Fitting a minibinder to an oily helix and charged loops

This site poses two chemical problems at once. A helix rich in leucine, alanine and valine offers an oily surface, while nearby loops present arginines, aspartates and backbone groups that need polar partners. The target is an oxidoreductase molybdopterin-binding domain-containing protein from Pseudomonadota, and the binder has 84 residues in three helices.

Target: MSLALSRRLAALSLAVAALSAMAAPPSETLQVAGAVRAPLALGVADLRSFPPEQIASVTLPRRVDGREAASTVRGVRLSAVLERAGIAATGHHDWKSLVVLASATDGYRVSFSWPELVNTPVGAGVLVVFERDGQPLDDGEGAIALVSAQDLRTGPRHVRWLDRIELRQP

Starting binder: SFPGISEELAEEIMDALEEIIRFAPRLLRLIARGVPGAREVFDRLARIARRANGVLLGEEDPDDNREMLEELIRMIRRTIRRNA

Here is the predicted structure of the unmutated complex.
């Protein structure tokens, strides 16, 4: 890395730290909204209180200092969170086309289909995560996150600082 | 080199971060004047900047680095454009 590039990166890092210090901390409450019967606002304590059969643990690779290591996360299955809110009845049989949007506090956003969550093996590994290796999530991941453990590459649908789950009828 | 991303993408991220830094004084003045929404824009740009910078430093997990980082750049530019 050139000296000029190193200086540029150092200056950027200092400036970003200053911006972060002036910003309000992001919300730690997960909003569950959209085509649901009862919208929810869930904190970590609420997620931890779900019935044990709706909480799962999965072991995933996690990259730390450029190295890959195994890490175990614990969370509520995304399907269970949405079933708690209740799927709003909109007429016949529309569960097959429902889409779930999961977004972070910074606007990063991914999608699932409802059939994927409830009628494929993928759904068993889609968790609203509140714990990693027996500890609360760190500041880099947020208080609440989302993983999709059975994806071929788990990074694209790893939503850090998970803020909102929206059920949509396209 | 940067972990998990191309030098081209890293350059784009650094350019986008510099855009945020140049824009920040305007947002801070709007906040001081009580302009509605200015605080929310500043807070969002700060969060995006922290994540993007963390990826450059190898402190964030860039699970699908290219697509995620390209989206972060788009979010930065869209946000600045809306509030210019």
């Amino acid at each position: 890395m050139s000296l000029a590039l190193s200086r540029r990166l150092a200056a950027l890092s200092l400036a970003v730290a200053a911006l972060s210090a002036m910003a309000a901390p992001p919300s730690e409450t997960l909003q569950v909204a959209g085509a649901v019967r009862a919208p929810l606002a869930l904190g970590v304590a609420d997620l931890r209180s779900f019935p044990p059969e709706q909480i799962a643990s999965v072991t995933l690779p996690r990259r730390v200092d450029g190295r890959e290591a195994a890490s175990t996360v614990r969370g509520v299955r995304l399907s269970a969170v949405l079933e708690r809110a209740g799927i709003a009845a909109t007429g016949h049989h529309d569960w097959k086309s429902l889409v779930v949007l999961a977004s972070a506090t910074d606007g990063y956003r991914v999608s699932f289909s409802w059939p994927e969550l409830v009628n494929t093996p993928v759904g068993a590994g889609v968790l609203v995560v509140f714990e990693r290796d027996g500890q609360p999530l760190d500041d880099g991941e947020g208080a609440i996150a989302l993983v999709s453990a059975q994806d071929l590459r788990t990074g694209p649908r790893h939503v850090r600082w998970l803020d909102r789950i929206e059920l949509r009828q396209p | 080199s940067f972990p998990g991303i191309s030098e081209e993408l890293a350059e784009e991220i650094m350019d986008a971060l510099e855009e945020i830094i140049r824009f920040a004084p305007r947002l801070l003045r709007l906040i001081a004047r009580g302009v509605p929404g200015a605080r929310e824009v500043f807070d969002r740009l700060a969060r995006i900047a922290r994540r993007a910078n963390g990826v450059l430093l190898g402190e964030e997990d860039p699970d699908d680095n290219r697509e995620m980082l390209e989206e972060l750049i788009r979010m930065i530019r869209r946000t600045i454009r809306r509030n210019a």

All structures and effects on binding here are computed predictions, not measurements. Each trial changes the binder and is compared with the reference, the best design so far.

Trial 1 makes I21T, A49E, L57V and D63P, whose original residues touch the target's A15, V16, L9 and G155, respectively. The binder's predicted grip is greatly loosened, and no reliable bound structure emerges. Putting polar groups against the oily helix may be costly, but the changes cannot be judged separately.

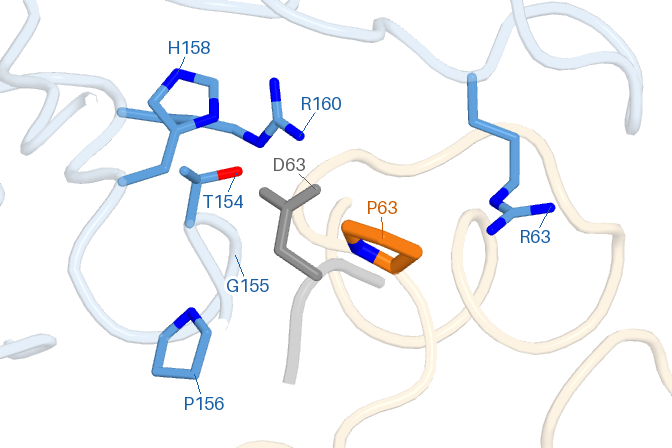
D63P near the target's T154, G155 and P156, with the old side chain gray, the new one orange and target residues blue. Only one of the repeated predictions is pictured each time, with dashes for its possible hydrogen bonds; only those that persist from model to model count as bonds in the text.

Trial 2 combines A24G, A46K and N53E. Both alanines lie by the target's L19, A24 only grazing it, while N53 hydrogen-bonds to its S13 and touches its V16. The modelled complex is far weaker, with no dependable placement. New charges along a mostly nonpolar face are a plausible cause.

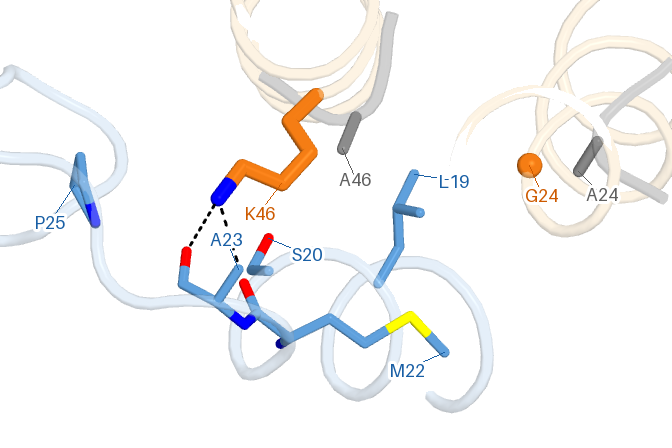
A46K and A24G near the target's L19, M22 and A23.

Trial 3 tries E18L, R50T and R51Q. E18 and R51 form salt bridges with the target's R8 and D106, while R50 brushes its V16, S20 and D139. Here the changes lower predicted binding. Both bridges disappear, and L18 hardly reaches the target's L12, so little seems to repay the lost charge pairing.

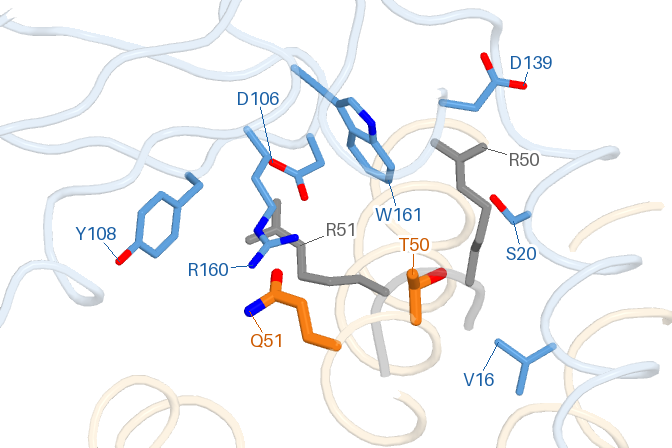
R51Q and R50T near the target's D106, D139 and R160.

Trial 4 makes E60Y in the loop after the binder's second helix, where the glutamate only skims the target's R160. The change is a predicted improvement, and this design becomes the reference. Y60 rests against that arginine, probably because a flat ring offers it a broad contact surface.

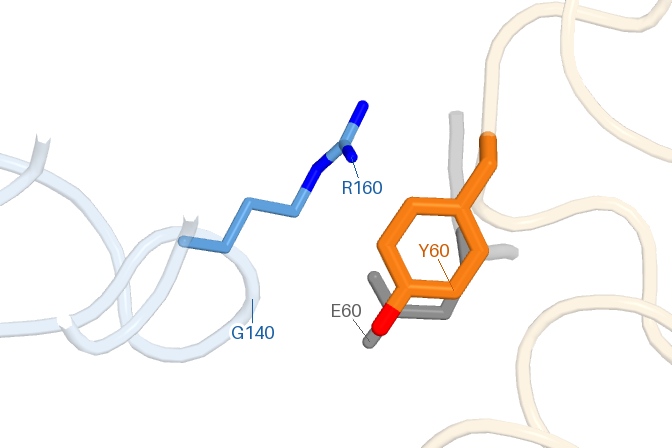
E60Y beside the target's G140 and R160.

Trial 5 alters the first helix with E7Q, at a residue touching the target's L5. The predicted grip stays about as it was, so the change is not kept. Glutamine makes the same contact, suggesting that the charge matters little.

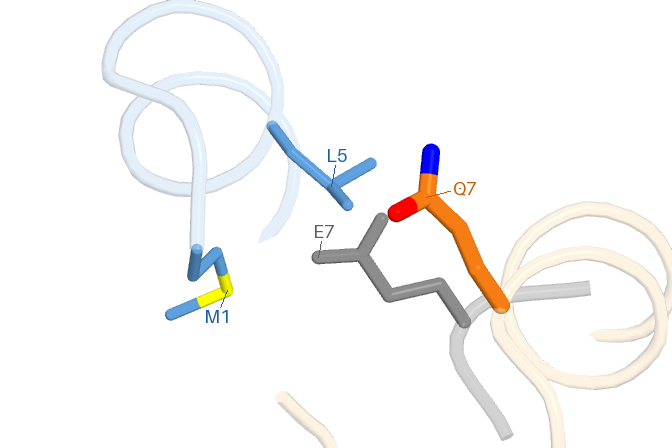
E7Q beside the target's M1 and L5.

Trial 6 introduces T79E in the third helix, where threonine has no lasting contact with the target. The modelled complex is essentially no different, and the reference stands. Glutamate finds no partner either, which likely explains the indifference.

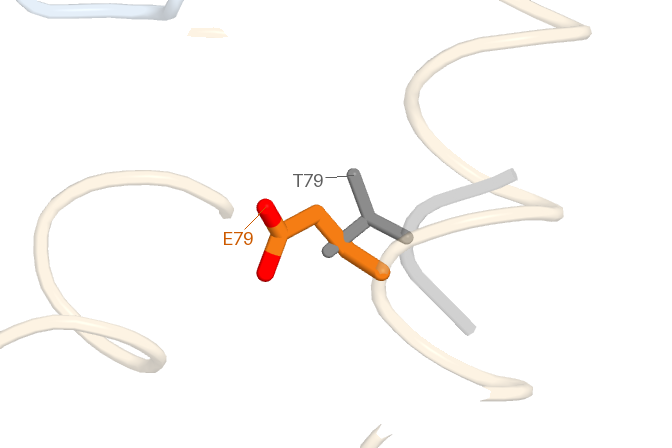
T79E, with no target residue close enough to draw.

Trial 7 uses E71D to shorten a side chain lying against the target's Y108. This keeps predicted binding roughly steady and is not carried forward. Aspartate still reaches the ring, so the extra carbon seems dispensable.

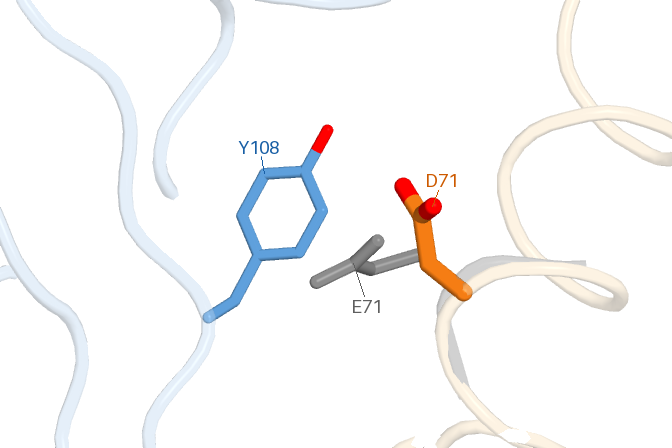
E71D beside the target's Y108.

Trial 8 makes A49M, enlarging a second-helix residue that meets the target's V16. It is a setback for predicted binding. Methionine also reaches the target's L19, but the binder's A46 loses its hold there. The longer side chain may disturb an already close fit.

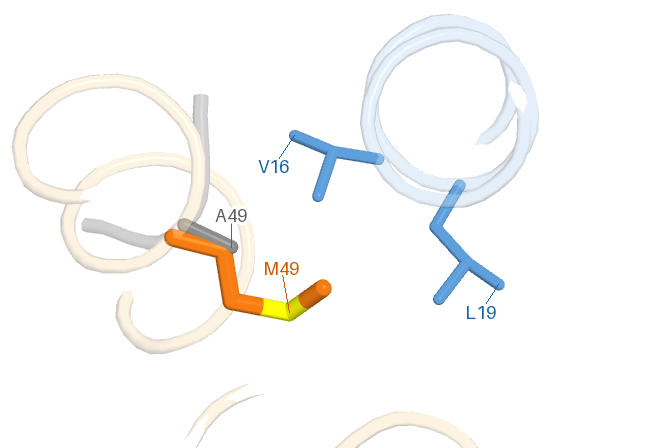
A49M beside the target's V16 and L19.

Trial 9 combines M14Y, P62D and E71L. M14 touches the target's R8, L9 and L12, P62 its R63, and E71 its Y108. The predicted grip is greatly tightened, and all three changes enter the reference.

Y14 adds contact with the target's L5, and L71 gives its Y108 a nonpolar neighbor. D62 touches the target's G155, hydrogen-bonds to its H158 and forms a salt bridge with its R160, while the binder's D63 gains a hydrogen bond to the target's T154 backbone. This polar network is an attractive explanation, though no change is tested alone.

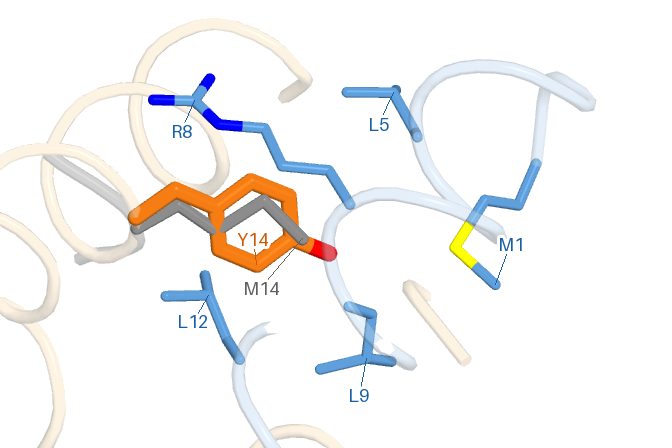
M14Y among the target's L5, R8, L9 and L12.

Trial 10 introduces D43E, D63E and M68F. D43 hydrogen-bonds to the target's A24 backbone, D63 to its backbone from R153 to G155, and M68 touches its Y108. The modelled complex is much weaker. F68 keeps its contact, but E43 loses the hydrogen bond and E63 has no stable partner. These backbone sites may need aspartate's shorter reach.

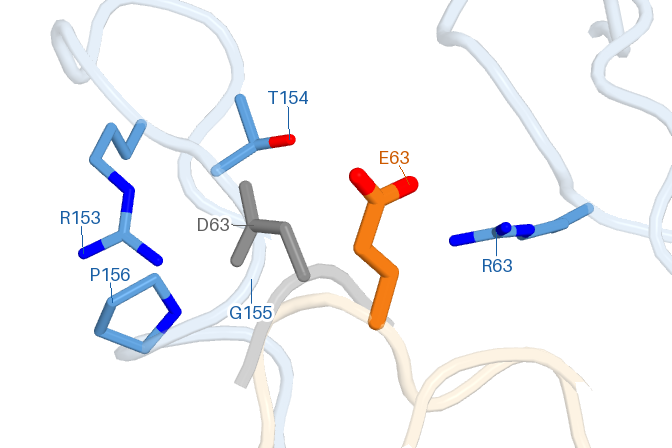
D63E near the target's R153, T154 and G155.

Trial 11 returns to the alanine facing the target's V16, with A49F. This sharply lowers predicted binding. The ring spreads across the target's L12, A15, V16 and L19, yet the binder's N53 loses the target's S13, and D62 loses its H158. As with methionine, added bulk appears to displace useful neighbors.

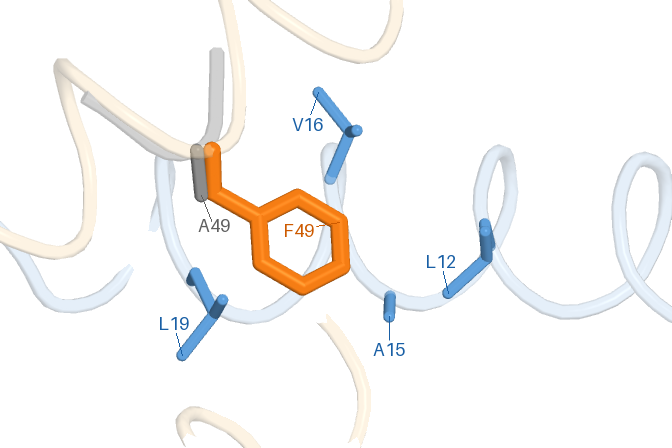
A49F among the target's L12, A15, V16 and L19.

Trial 12 makes F2W, R47L, L57Y and D61W. F2, L57 and D61 touch the target's M1, L9 and R62, respectively, while R47 hydrogen-bonds to its A24 backbone and lies across its P26, T105 and D106. The set is a large predicted setback.

W2 loses contact, L47 cannot make the hydrogen bond, and Y57 trades the target's L9 for its S13. W61 reaches the target's R62 and R63, but neighboring D62 loses its bonds to the target's H158 and R160. Any of these losses could contribute.

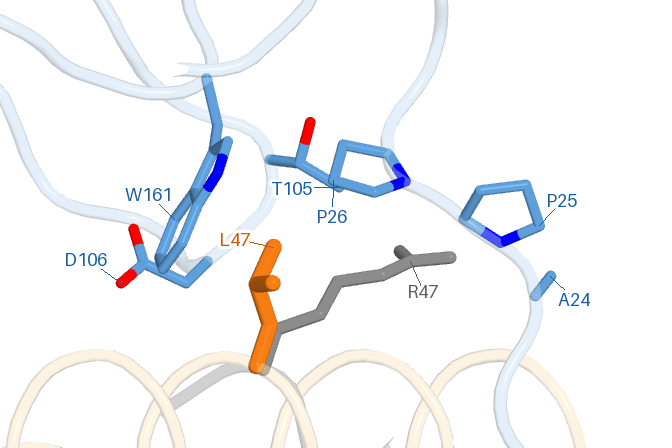
R47L near the target's A24, P26, T105 and D106.

Trial 13 alters the binder by F2K alone, replacing the ring that touches the target's M1. The predicted grip is loosened considerably. Lysine makes no lasting contact, and the binder's D62 slips from the target's G155 and H158. The local contacts do not explain that distant effect.

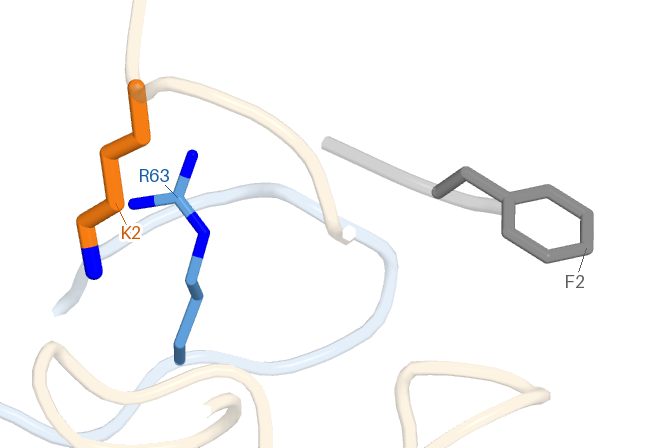
F2K, with the old binder overlaid on the new pose and the target's R63 drawn.

Trial 14 combines F2K with Y14M, A32R and R66E. F2 touches the target's M1 and Y14 its L5, R8, L9 and L12, while A32 and R66 have no regular partners. The modelled complex is tighter, and all four changes enter the reference.

M14 keeps its predecessor's contacts except the target's L5, which the binder's E11 now meets. K2, R32 and E66 do not engage the target, leaving the gain unexplained. The effect of F2K evidently depends on its company.

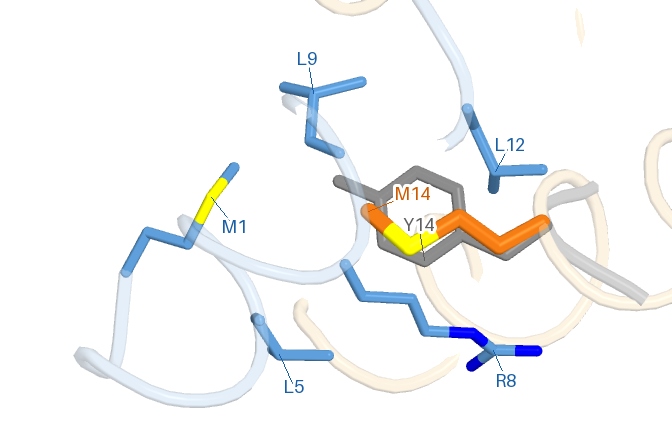
Y14M near the target's L5, R8, L9 and L12.

Trial 15 makes R47D, reversing the charge of the residue that spans the target's A24, P26, T105 and D106. Predicted binding falls steeply. Aspartate touches only the target's D106, and the binder's D61 loses its salt bridges to the target's R62 and R160. Like leucine, aspartate cannot donate arginine's hydrogen bond, and it probably adds repulsion.

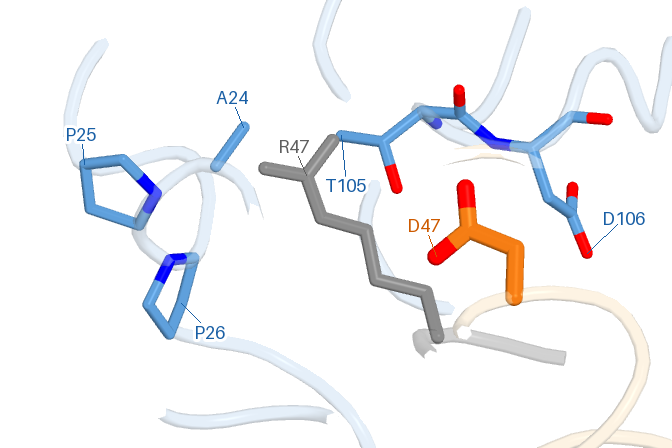
R47D near the target's A24, P26, T105 and D106.

Trial 16 combines E7Y, D15Q, L17D and D62E. E7 and L17 touch the target's L5 and L12, D15 pairs with its R8, and D62 bonds to its H158 and R160. This is a major predicted setback, with no trustworthy bound structure. Removing a salt bridge, placing charge against leucine and lengthening the loop aspartate are all possible causes.

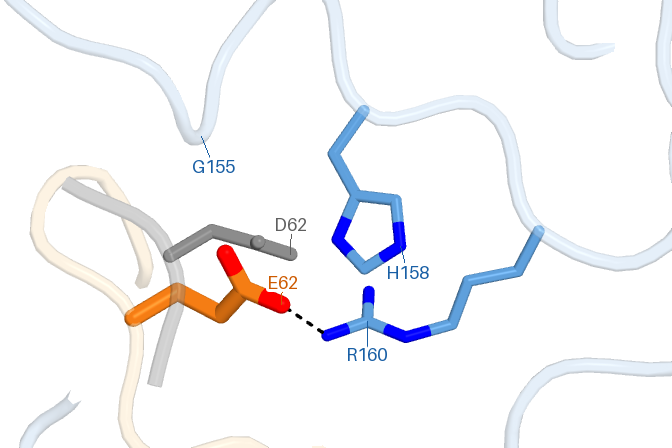
D62E near the target's G155, H158 and R160.

The best design comes from trial 14 and is predicted to bind far better than the start. It carries F2K, A32R, E60Y, P62D, R66E and E71L.

Final binder: SKPGISEELAEEIMDALEEIIRFAPRLLRLIRRGVPGAREVFDRLARIARRANGVLLGEYDDDDNEEMLELLIRMIRRTIRRNA

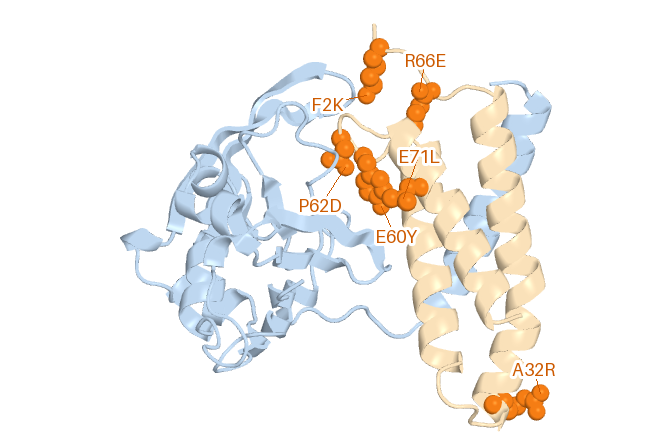
The final complex, with the target pale blue, the binder pale orange and side chains that differ from the start as orange spheres.

Along the target's helix, the predictions favor a close, nonpolar fit from binder positions 14, 17, 21, 42, 46, 56 and 57, with a small alanine at 49. The binder's D15 and E18 pair with the target's R8, and N53 bonds to its S13.

Farther along, the favored design places R47 at the target's A24 backbone and R50 and R51 at its D139 and D106. Tyrosine at binder position 60 lies against the target's R160, and aspartates at 43 and 61 to 63 meet backbone groups and basic side chains. The binder's M68 and L71 cover the target's Y108.

Changes tested alone argue for A49, Y60 and R47, while the other preferences rest on combined changes or modelled contacts. The predictions discourage bulk at 49 and an acid at 47 and, less certainly, new charges against the oily helix or longer replacements for the hydrogen-bonding aspartates.